The target is the delta' subunit of DNA polymerase III from Effusibacillus, part of the machinery that loads the sliding clamp onto DNA. The sequence used may be a single domain.

Target sequence: MESFSIQLLKQILTSGRLAHAYLFTGPDEMGMKAAALYFAKGIFCMAQNLERPCGQCSNCRRIENGNYPDLVVLEPDGPSIKIQQVREIQKSFALKAMEGNRKVYIITRADLMTVEAANALLKFLEEPSTPITAILLSNRKESMLPTIVSRCQFVPFFRMPVETIQQILQAEGISVGKAKLAASIRQTVDSAKQLTAYDRFAEIANLVIQLTEEIHLKRGNPLFLIQDKIIKPDWSPEDVETFLDCLAWWYRDLLLAKLDITDGLVYENQHTRIQSQAALYDSEHLAQMVEVVLLAKKRLQSQANRQLMLERMVLQLQGEF

The starting design is a minibinder of 63 residues.

Starting binder sequence: SETLSSKPPLGGNEEWEAFQKEAEYLEDPEDLDDAEWFVRSYEGDYPELVEKALKIIERQRRR

Computed backbone of the complex, before any changes:
């Protein structure tokens, strides 16, 4: 079953009538970025008699690999998206506008544009000489300039209840444990389905269990485990973020178990291990461990050295606060 | 205006049915506000479908 937002994007692609600007809003920044890339692939897809995007043509593959020159993904530079970043897009597309090709921008965290950057974008979007489509992503629509919002076609990405996502995944044959974890990490059916189909997802979930046992039951060498399982294989930033999400839910389950709140644990199939580890600490320590993992996730986004960041996290979880 | 934003038509029953199905699960006030904003952007084009969708959103708000 596809979400409304994806069905809307498919309708837009089928009609061929592209707006100058779209505003994707919702809580799931990773899911919205994936949907924006899906939409961009559909715009540039070379298929004529197949559903777009086809996933097989050179344009689809280049977009997947980040190698398509008519697609630019813009992200915050520190705390904001600054006017210079918008001007760099303008310069890049002025050079390519002589070719007459459509250009697509994906602007993540568009709510973080400065007033100057937003006004520069508006002026650029009104250029009559270049077919341009901007896809603005925000989880805080109320913080955006009304003049930007008024120019966009709105594409809402709704949060769906975890139980609903889980039930849909299970109806499609996905195991209870895998479905519950994916539903807890992703806030839409489509993004949760993608996660359950991802080859490394089971490996990530198993690593969480192994790591926490090495840390809290003092079995083996948790720093070596991080080196061997994450650093040596050079996991992508997305895989590390998924691992940290899974790890954060583990510690949240420990805290809930300590407080005798066991209905709705994410790792309900690991109840014995959760009870064992939770018994070792009071609730204040378990809450601090959740905070340690959440801080590590935030540091991943700031381009910290991933090995040192993960090693610091492990030491903090071992009691090095 | 909405016409100047090049809004695509929502003519298919599948898209409106998908919206209604998801709207019946909405609980968060922010999601309900976003759903209403979206639906009202189509008031001029699909008044009967918009009215039906707004009734679902209002029902969810009353929960």
């Amino acid at each position: 079953m596809e979400s409304f937002s994806i069905q809307l994007l498919k309708q837009i692609l089928t009609s061929g009538r592209l707006a100058h600007a779209y505003l994707f809003t919702g809580p799931d920044e990773m899911g919205m970025k994936a949907a924006a890339l899906y939409f961009a692939k559909g715009i540039f897809c070379m298929a004529q008699n197949l559903e777009r995007p086809c996933g097989q043509c050179s344009n689809c593959r280049r977009i997947e690999n980040g190698n398509y020159p008519d697609l630019v993904v813009l992200e915050p530079d520190g705390p904001s998206i600054k006017i210079q970043q918008v001007r760099e897009i303008q310069k890049s597309f002025a050079l390519k506008a002589m070719e007459g090709n459509r250009k697509v921008y994906i602007i993540t965290r568009a709510d973080l544009m400065t007033v100057e950057a937003a006004n520069a974008l508006l002026k650029f979007l009104e250029e009559p000489s270049t077919p341009i489509t901007a896809i603005l992503l925000s989880n805080r629509k109320e913080s955006m300039l009304p003049t930007i919002v008024s120019r966009c076609q709105f594409v809402p990405f709704f949060r769906m209840p975890v139980e609903t996502i889980q039930q849909i995944l299970q109806a499609e044959g996905i195991s209870v444990g895998k479905a519950k974890l994916a539903a807890s990490i992703r806030q839409t059916v489509d993004s949760a389905k993608q996660l359950t189909a991802y080859d490394r997802f089971a490996e990530i979930a198993n690593l969480v269990i192994q790591l926490t046992e090495e840390i809290h039951l003092k079995r083996g060498n948790p720093l070596f485990l991080i080196q061997d399982k994450i650093i040596k294989p050079d996991w992508s930033p997305e895989d590390v973020e998924t691992f940290l999400d899974c790890l954060a839910w583990w510690y949240r389950d420990l805290l809930l178990a300590k407080l005798d709140i066991t209905d709705g644990l994410v790792y309900e199939n690991q109840h014995t291990r959760i009870q064992s580890q939770a018994a070792l600490y009071d609730s204040e320590h378990l809450a601090q461990m959740v905070e340690v993992v959440l801080l590590a996730k935030k540091r991943l986004q700031s381009q910290a050295n991933r090995q040192l960041m993960l090693e610091r996290m492990v030491l903090q979880l071992q009691g090095e606060f | 205006s909405e016409t100047l934003s090049s809004k695509p038509p929502l003519g298919g029953n599948e898209e409106w049915e998908a919206f209604q199905k998801e709207a019946e699960y909405l609980e968060d006030p922010e999601d309900l506000d976003d759903a209403e904003w979206f639906v009202r952007s189509y008031e001029g084009d699909y008044p009967e479908l918009v009215e039906k969708a707004l009734k679902i959103i209002e029902r969810q708000r009353r929960r």

It sat on the target with two helices and the loop between them. On the first helix, the binder's Ala18, Phe19 and Glu22 lay against the target's Phe4, with Glu15 beside Gln11 and Tyr25 against Met160, Pro161 and Thr164. In the loop, Leu26 touched Phe158 and Asp28 formed a salt bridge with Arg159. On the second helix, Trp37 and Phe38 covered Phe154, while Phe38 also reached Phe4, Leu8 and Pro156. Asp34 paired with Lys141.

Structures and outcomes alike are computed, not measured: each effect reported rests on how a structure prediction model scored the interface.

## Round 1: Trp37→Tyr

The first edit was Trp37→Tyr, on the binder's second helix. Trp37 had rested against the target's Val149 and Phe154. Following Trp37→Tyr, the modelled binder–target complex showed improved binding, and the edit was carried into the parent. Tyr37 kept both contacts and added Lys141. Nearby, Asp34 gave up its salt bridge with Lys141 for a hydrogen bond to Thr25, and Glu30 gained a salt bridge with Arg140. A likely reason is that tyrosine stays aromatic against Phe154 while its hydroxyl tolerates the polar surroundings better than a larger, greasier ring.

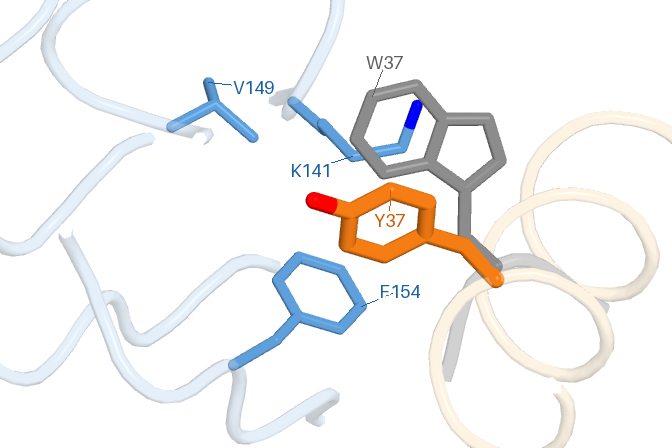
Close-up of Trp37→Tyr, with the old side chain in gray, the new one in orange and the target's Lys141, Val149 and Phe154 in blue. Throughout, dashed lines are the polar contacts of just the one model drawn; the discussion ignores those that don't recur across predictions.

## Round 2: Glu15→Ile

Glu15→Ile fell on the first helix, where Glu15 had touched only the target's Gln11. Predicted binding after Glu15→Ile was stronger, and Ile15 joined the parent. The new side chain met Phe4, Gln7 and Leu8 as well as Gln11. Isoleucine probably suited this patch because it is greasy, like Phe4 and Leu8, whereas a charged glutamate gains little from such neighbors.

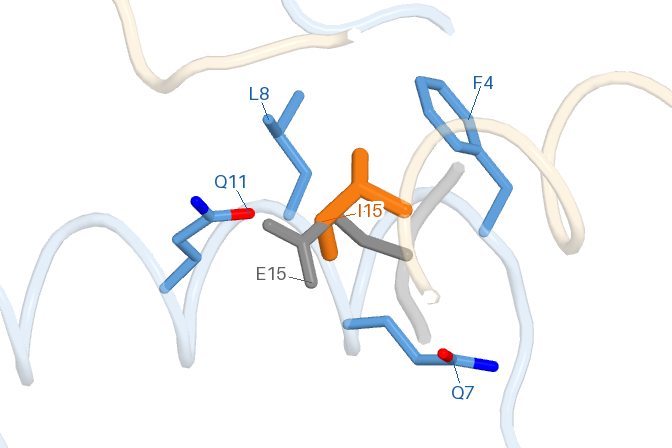
Close-up of Glu15→Ile beside the target's Phe4, Gln7, Leu8 and Gln11.

## Round 3: Phe19→Val/Glu22→Gln/Leu26→Tyr

Three edits were made together: Phe19→Val, Glu22→Gln and Leu26→Tyr. In the parent, Phe19 touched the target's Phe4 and Phe158, and Leu26 touched Phe158. Glu22 lay against Ser3, Phe4 and Met160, and its side chain hydrogen-bonded to the backbone of Phe4. In the Phe19→Val/Glu22→Gln/Leu26→Tyr variant, predicted recognition of the target was far poorer, so the parent stood. The model could not place the binder with confidence, which leaves no new contacts to read. Losing aromatic surface at 19 and charge at 22 may both have hurt, but the three effects cannot be separated.

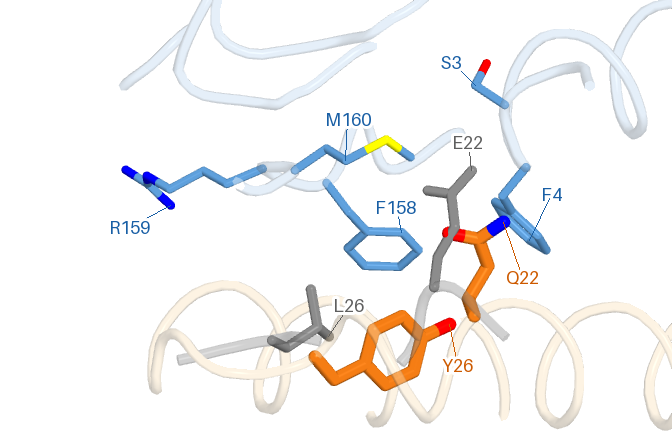
Close-up of Glu22→Gln and Leu26→Tyr near the target's Ser3, Phe4, Phe158, Arg159 and Met160.

## Round 4: Phe19→Met/Glu22→Ile/Tyr25→Val

Phe19→Met, Glu22→Ile and Tyr25→Val were tried on the same parent. Phe19 and Glu22 had the contacts just described, and Tyr25 rested on the target's Met160, Pro161 and Thr164. On this prediction, Phe19→Met/Glu22→Ile/Tyr25→Val would make binding much weaker, and the parent was kept. Again the binder had no reliable placement. Isoleucine cannot make glutamate's hydrogen bond to the Phe4 backbone, and valine offers less surface than tyrosine; either could have contributed, and the round does not say which mattered.

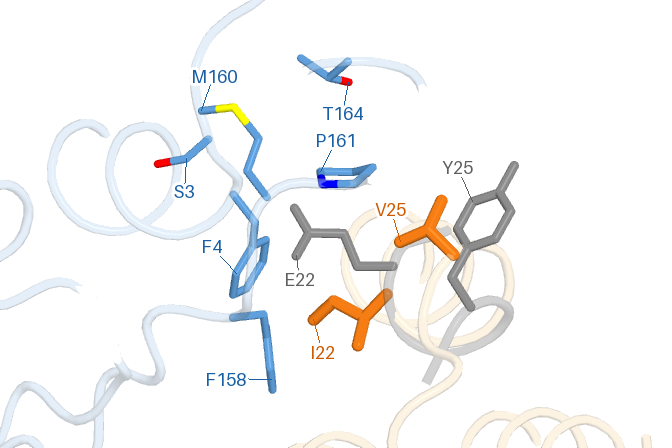
Close-up of Glu22→Ile and Tyr25→Val near the target's Ser3, Phe4, Phe158, Met160, Pro161 and Thr164.

## Round 5: Phe19→Leu

Phe19→Leu changed position 19 alone. Phe19 still touched the target's Phe4 and Phe158. With Phe19→Leu, the overall complex seemed about as tightly bound in the model, and the parent kept its phenylalanine. Leu19 held both contacts, and Glu22 picked up one with Phe158. Leucine is also bulky and greasy, which probably let it stand in for the ring here.

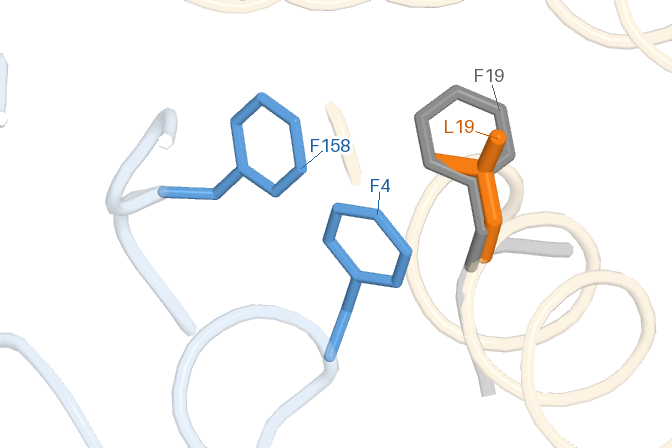
Close-up of Phe19→Leu with the target's Phe4 and Phe158.

## Round 6: Glu2→Ser

Glu2→Ser altered the loose start of the binder, where Glu2 had no steady contact with the target. Following Glu2→Ser, the modelled complex showed essentially unchanged binding, and the parent stayed as it was. Ser2 made no steady contact either; elsewhere, Tyr25 lost its touch on Pro161. A side chain away from the interface would be expected to matter little.

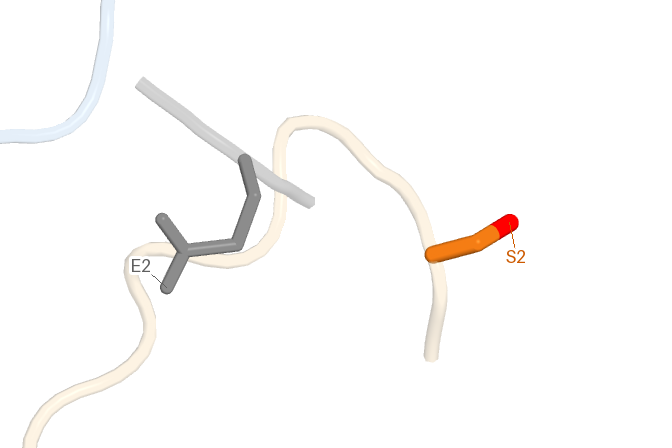
Close-up of Glu2→Ser, with the old binder laid onto the new pose and no target residue close enough to be drawn.

## Round 7: Ala18→Val

Ala18→Val enlarged a small side chain on the first helix that had touched the target's Phe4. Predicted binding after Ala18→Val was about the same, and Ala18 remained in the parent. Val18 kept Phe4 and added Gln7, while Pro8 gained a contact with Gln153. The extra greasy surface fitted, but it brought no clear predicted benefit.

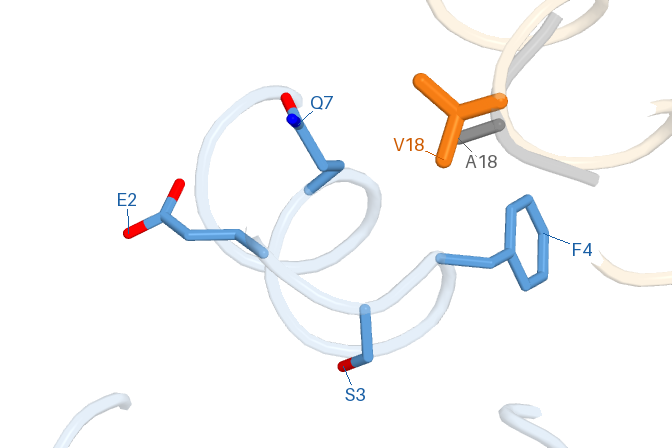
Close-up of Ala18→Val near the target's Phe4 and Gln7.

## Round 8: Gly11→Asp/Glu22→Asp/Asp28→Tyr

This round joined Gly11→Asp, Glu22→Asp and Asp28→Tyr. Gly11, in a loop, had no steady contact with the target. Glu22 lay against Ser3, Phe4 and Met160 and hydrogen-bonded to the backbone of Phe4, and Asp28 held a salt bridge with Arg159. In the Gly11→Asp/Glu22→Asp/Asp28→Tyr variant, recognition of the target was predicted to be better, and all three edits entered the parent. Asp11 still touched nothing steadily. Asp22 kept the backbone hydrogen bond and its contacts with Phe4 and Met160, but not Ser3. Tyr28 lay against Arg159 without the salt bridge. Aspartate retains glutamate's negative charge, and a tyrosine ring can rest well against arginine, but the gain belongs to the trio.

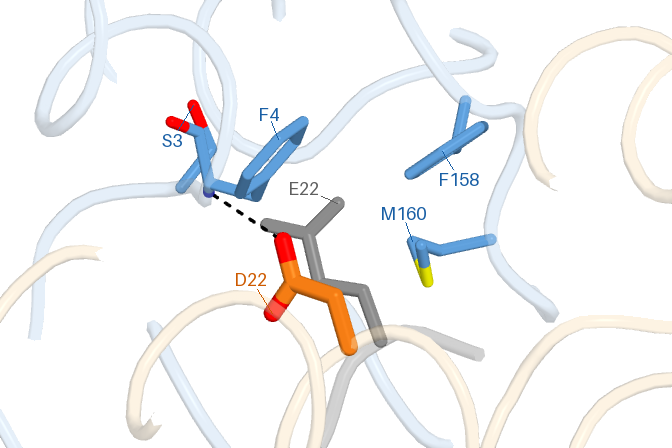
Close-up of Glu22→Asp near the target's Ser3, Phe4, Phe158 and Met160.

## Round 9: Phe19→Leu

Phe19→Leu was tried again, now on the changed parent, where Phe19 touched the target's Phe4 but no longer Phe158. On this prediction, Phe19→Leu would make binding much weaker, and Phe19 was retained. Leu19 actually touched both Phe4 and Phe158, while Asp22 and Tyr25 lost their contacts with Met160. Those losses may be part of the story, but the contacts do not explain so large a drop, nor why the same edit was nearly neutral in round 5.

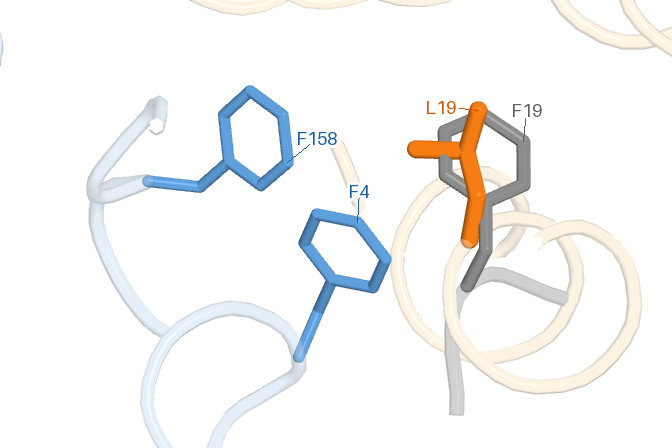
Close-up of Phe19→Leu on the newer parent, with the target's Phe4 and Phe158.

## Round 10: Ala18→Asp

Ala18→Asp put a charge where Ala18 had touched the target's Phe4 and Gln7. With Ala18→Asp, the overall complex seemed more loosely bound in the model, and the parent was unchanged. Asp18 met the same two residues, though Asp22 lost Met160. A negative charge set against the greasy ring of Phe4 is a plausible cost, and one that valine did not carry.

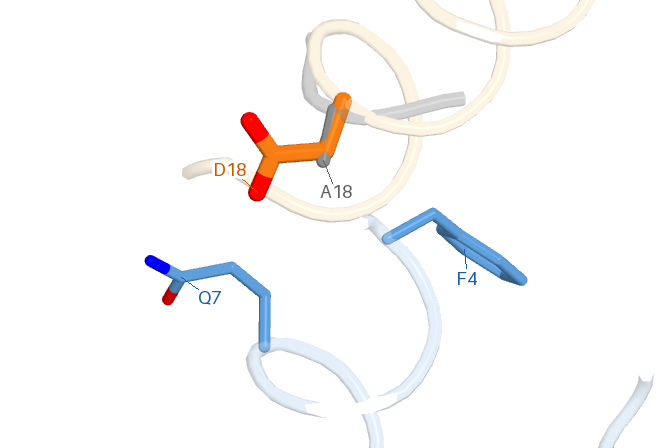
Close-up of Ala18→Asp near the target's Phe4 and Gln7.

## Round 11: Ser5→Asp

Ser5→Asp fell in the binder's leading loop, where the backbone of Ser5 hydrogen-bonded to the target's Arg17. Following Ser5→Asp, the modelled complex showed much the same binding, and Ser5 stayed in the parent. Asp5 made the same backbone hydrogen bond. Since that bond does not use the side chain, its survival is unsurprising.

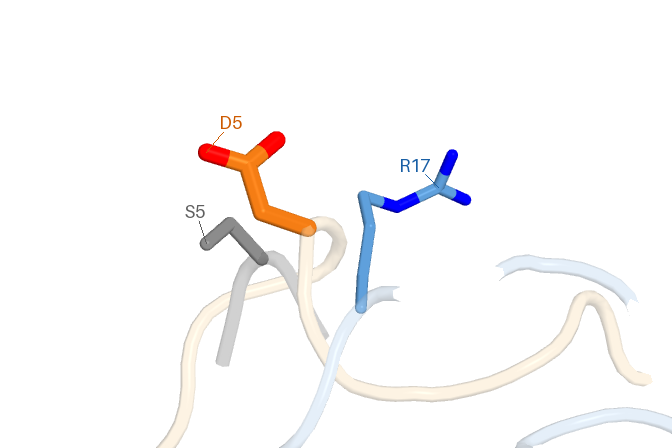
Close-up of Ser5→Asp beside the target's Arg17.

## Round 12: Leu26→Arg

Leu26→Arg changed the loop between the helices, where Leu26 rested on the target's Phe158. Predicted binding after Leu26→Arg was far weaker, and the parent kept Leu26. The model found no dependable placement for this variant. Arginine gives up leucine's greasy match to Phe158 and brings positive charge toward a region that already holds Arg159, a likely double penalty.

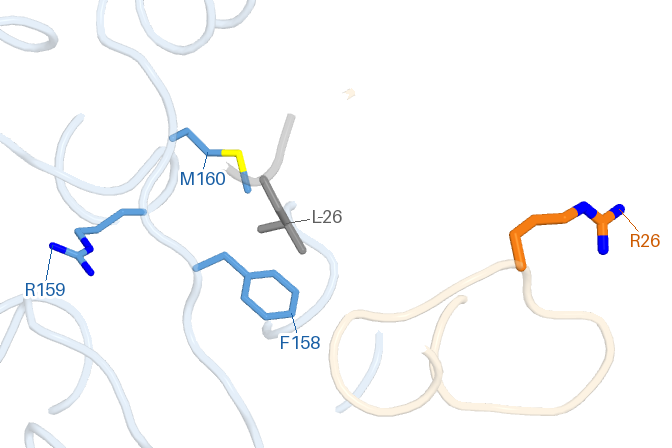
Close-up of Leu26→Arg, with the variant laid onto the earlier design's pose near the target's Phe158, Arg159 and Met160.

## Round 13: Phe38→Trp

Phe38→Trp enlarged a ring on the second helix that touched the target's Phe4, Leu8, Phe154 and Pro156. In the Phe38→Trp variant, predicted recognition of the target was about as good as before, and Phe38 was kept. Trp38 touched the same four residues, while small contacts shifted elsewhere in both directions. Either aromatic side chain seems to suit this greasy pocket.

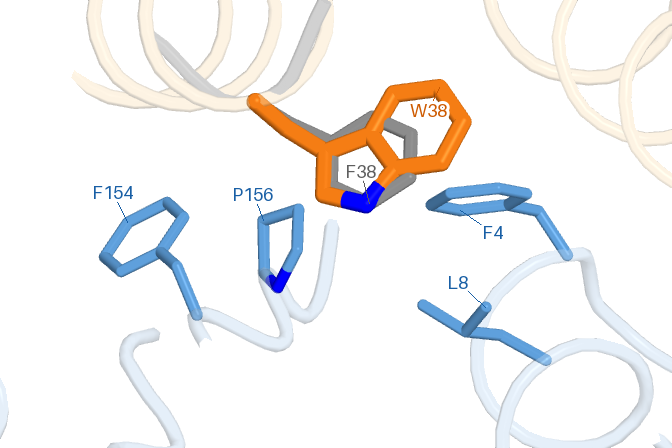
Close-up of Phe38→Trp with the target's Phe4, Leu8, Phe154 and Pro156.

## Round 14: Glu30→Tyr

Glu30→Tyr replaced a charged residue on the second helix that formed a salt bridge with the target's Arg159. On this prediction, Glu30→Tyr would make binding weaker, and Glu30 stayed. Tyr30 turned to Arg140, touching it and forming a hydrogen bond, but the salt bridge was gone, and so was the one between Asp31 and Arg159. Losing negative charge beside arginines probably outweighed the new contact.

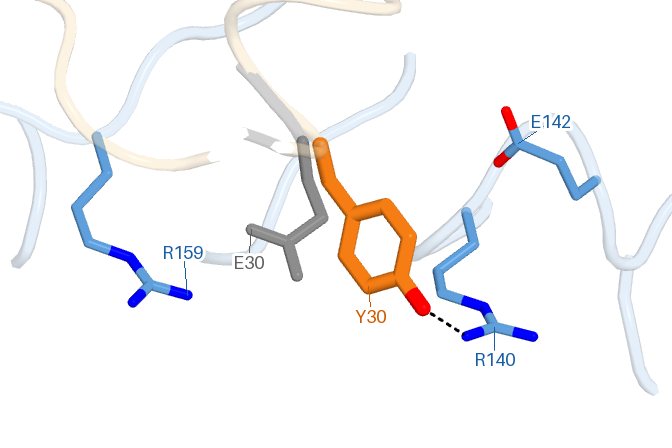
Close-up of Glu30→Tyr near the target's Arg140, Glu142 and Arg159.

## Round 15: Glu30→Ile

Glu30→Ile tested a greasy side chain at the same position, again in place of the salt bridge with the target's Arg159. With Glu30→Ile, the overall complex seemed far more loosely bound in the model, and the parent held. No trustworthy placement emerged. Isoleucine can offer arginine neither a charge nor a hydrogen bond, which may be why it fared worse than tyrosine.

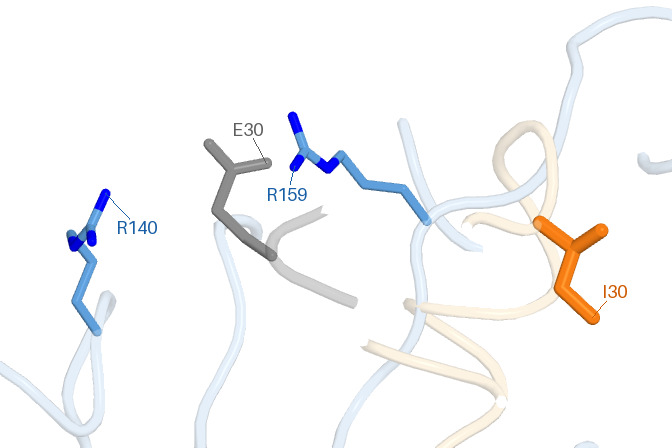
Close-up of Glu30→Ile, with the variant laid onto the earlier design's pose near the target's Arg140 and Arg159.

## Round 16: Lys21→Phe

Lys21→Phe changed a first-helix residue that only grazed the target's Met1. Following Lys21→Phe, the modelled complex showed nearly unchanged binding, and Lys21 remained. Phe21 only grazed Ile168 instead, and Tyr25 regained Pro161. So slight a contact, before and after, would be expected to count for little.

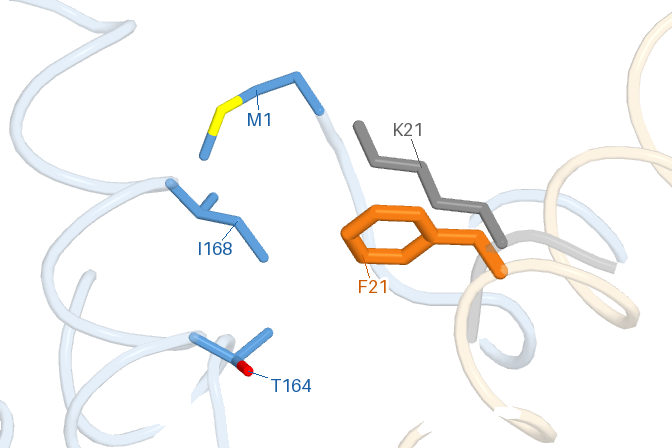
Close-up of Lys21→Phe near the target's Met1, Thr164 and Ile168.

## The final design

The best design was the parent formed in round 8, carrying Glu15→Ile, Trp37→Tyr, Gly11→Asp, Glu22→Asp and Asp28→Tyr. Its predicted binding was far stronger than the starting design's, with a confidently modelled interface.

Final binder sequence: SETLSSKPPLDGNEIWEAFQKDAEYLEYPEDLDDAEYFVRSYEGDYPELVEKALKIIERQRRR

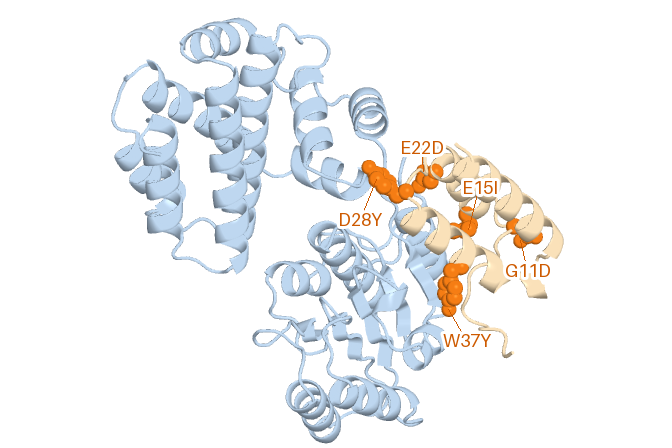
The whole final complex, with the target in pale blue, the binder in pale orange and the side chains that differ from the start as orange spheres.

## What this target wants from a binder

The predictions favor a greasy face along the first helix, against the target's Phe4 and Leu8. Isoleucine at 15 served better than glutamate. Position 18 accepted alanine or valine but not aspartate. Phenylalanine is the safer choice at 19, since leucine was neutral in one parent and costly in another. Position 22 favors an acid that can reach the backbone of Phe4; aspartate arrived in a winning trio, so its own share is unknown. Tyr25 is worth keeping, though its only replacement came in a failed trio.

In the loop, leucine at 26 suits Phe158, and arginine there should be avoided. Tyrosine at 28 is promising against Arg159, with the same doubt as aspartate at 22. On the second helix, glutamate at 30 answers the arginines, and neither tyrosine nor isoleucine replaced it well. Tyrosine was preferred to tryptophan at 37, while either phenylalanine or tryptophan served at 38. Asp31, Asp34 and Ala35 also touch the target but were never varied.

Positions 2, 5 and 21 tolerated the single changes tried, so they offer freedom more than gain. Above all, the predictions advise against putting charge on the greasy patches or removing negative charge that faces the arginines.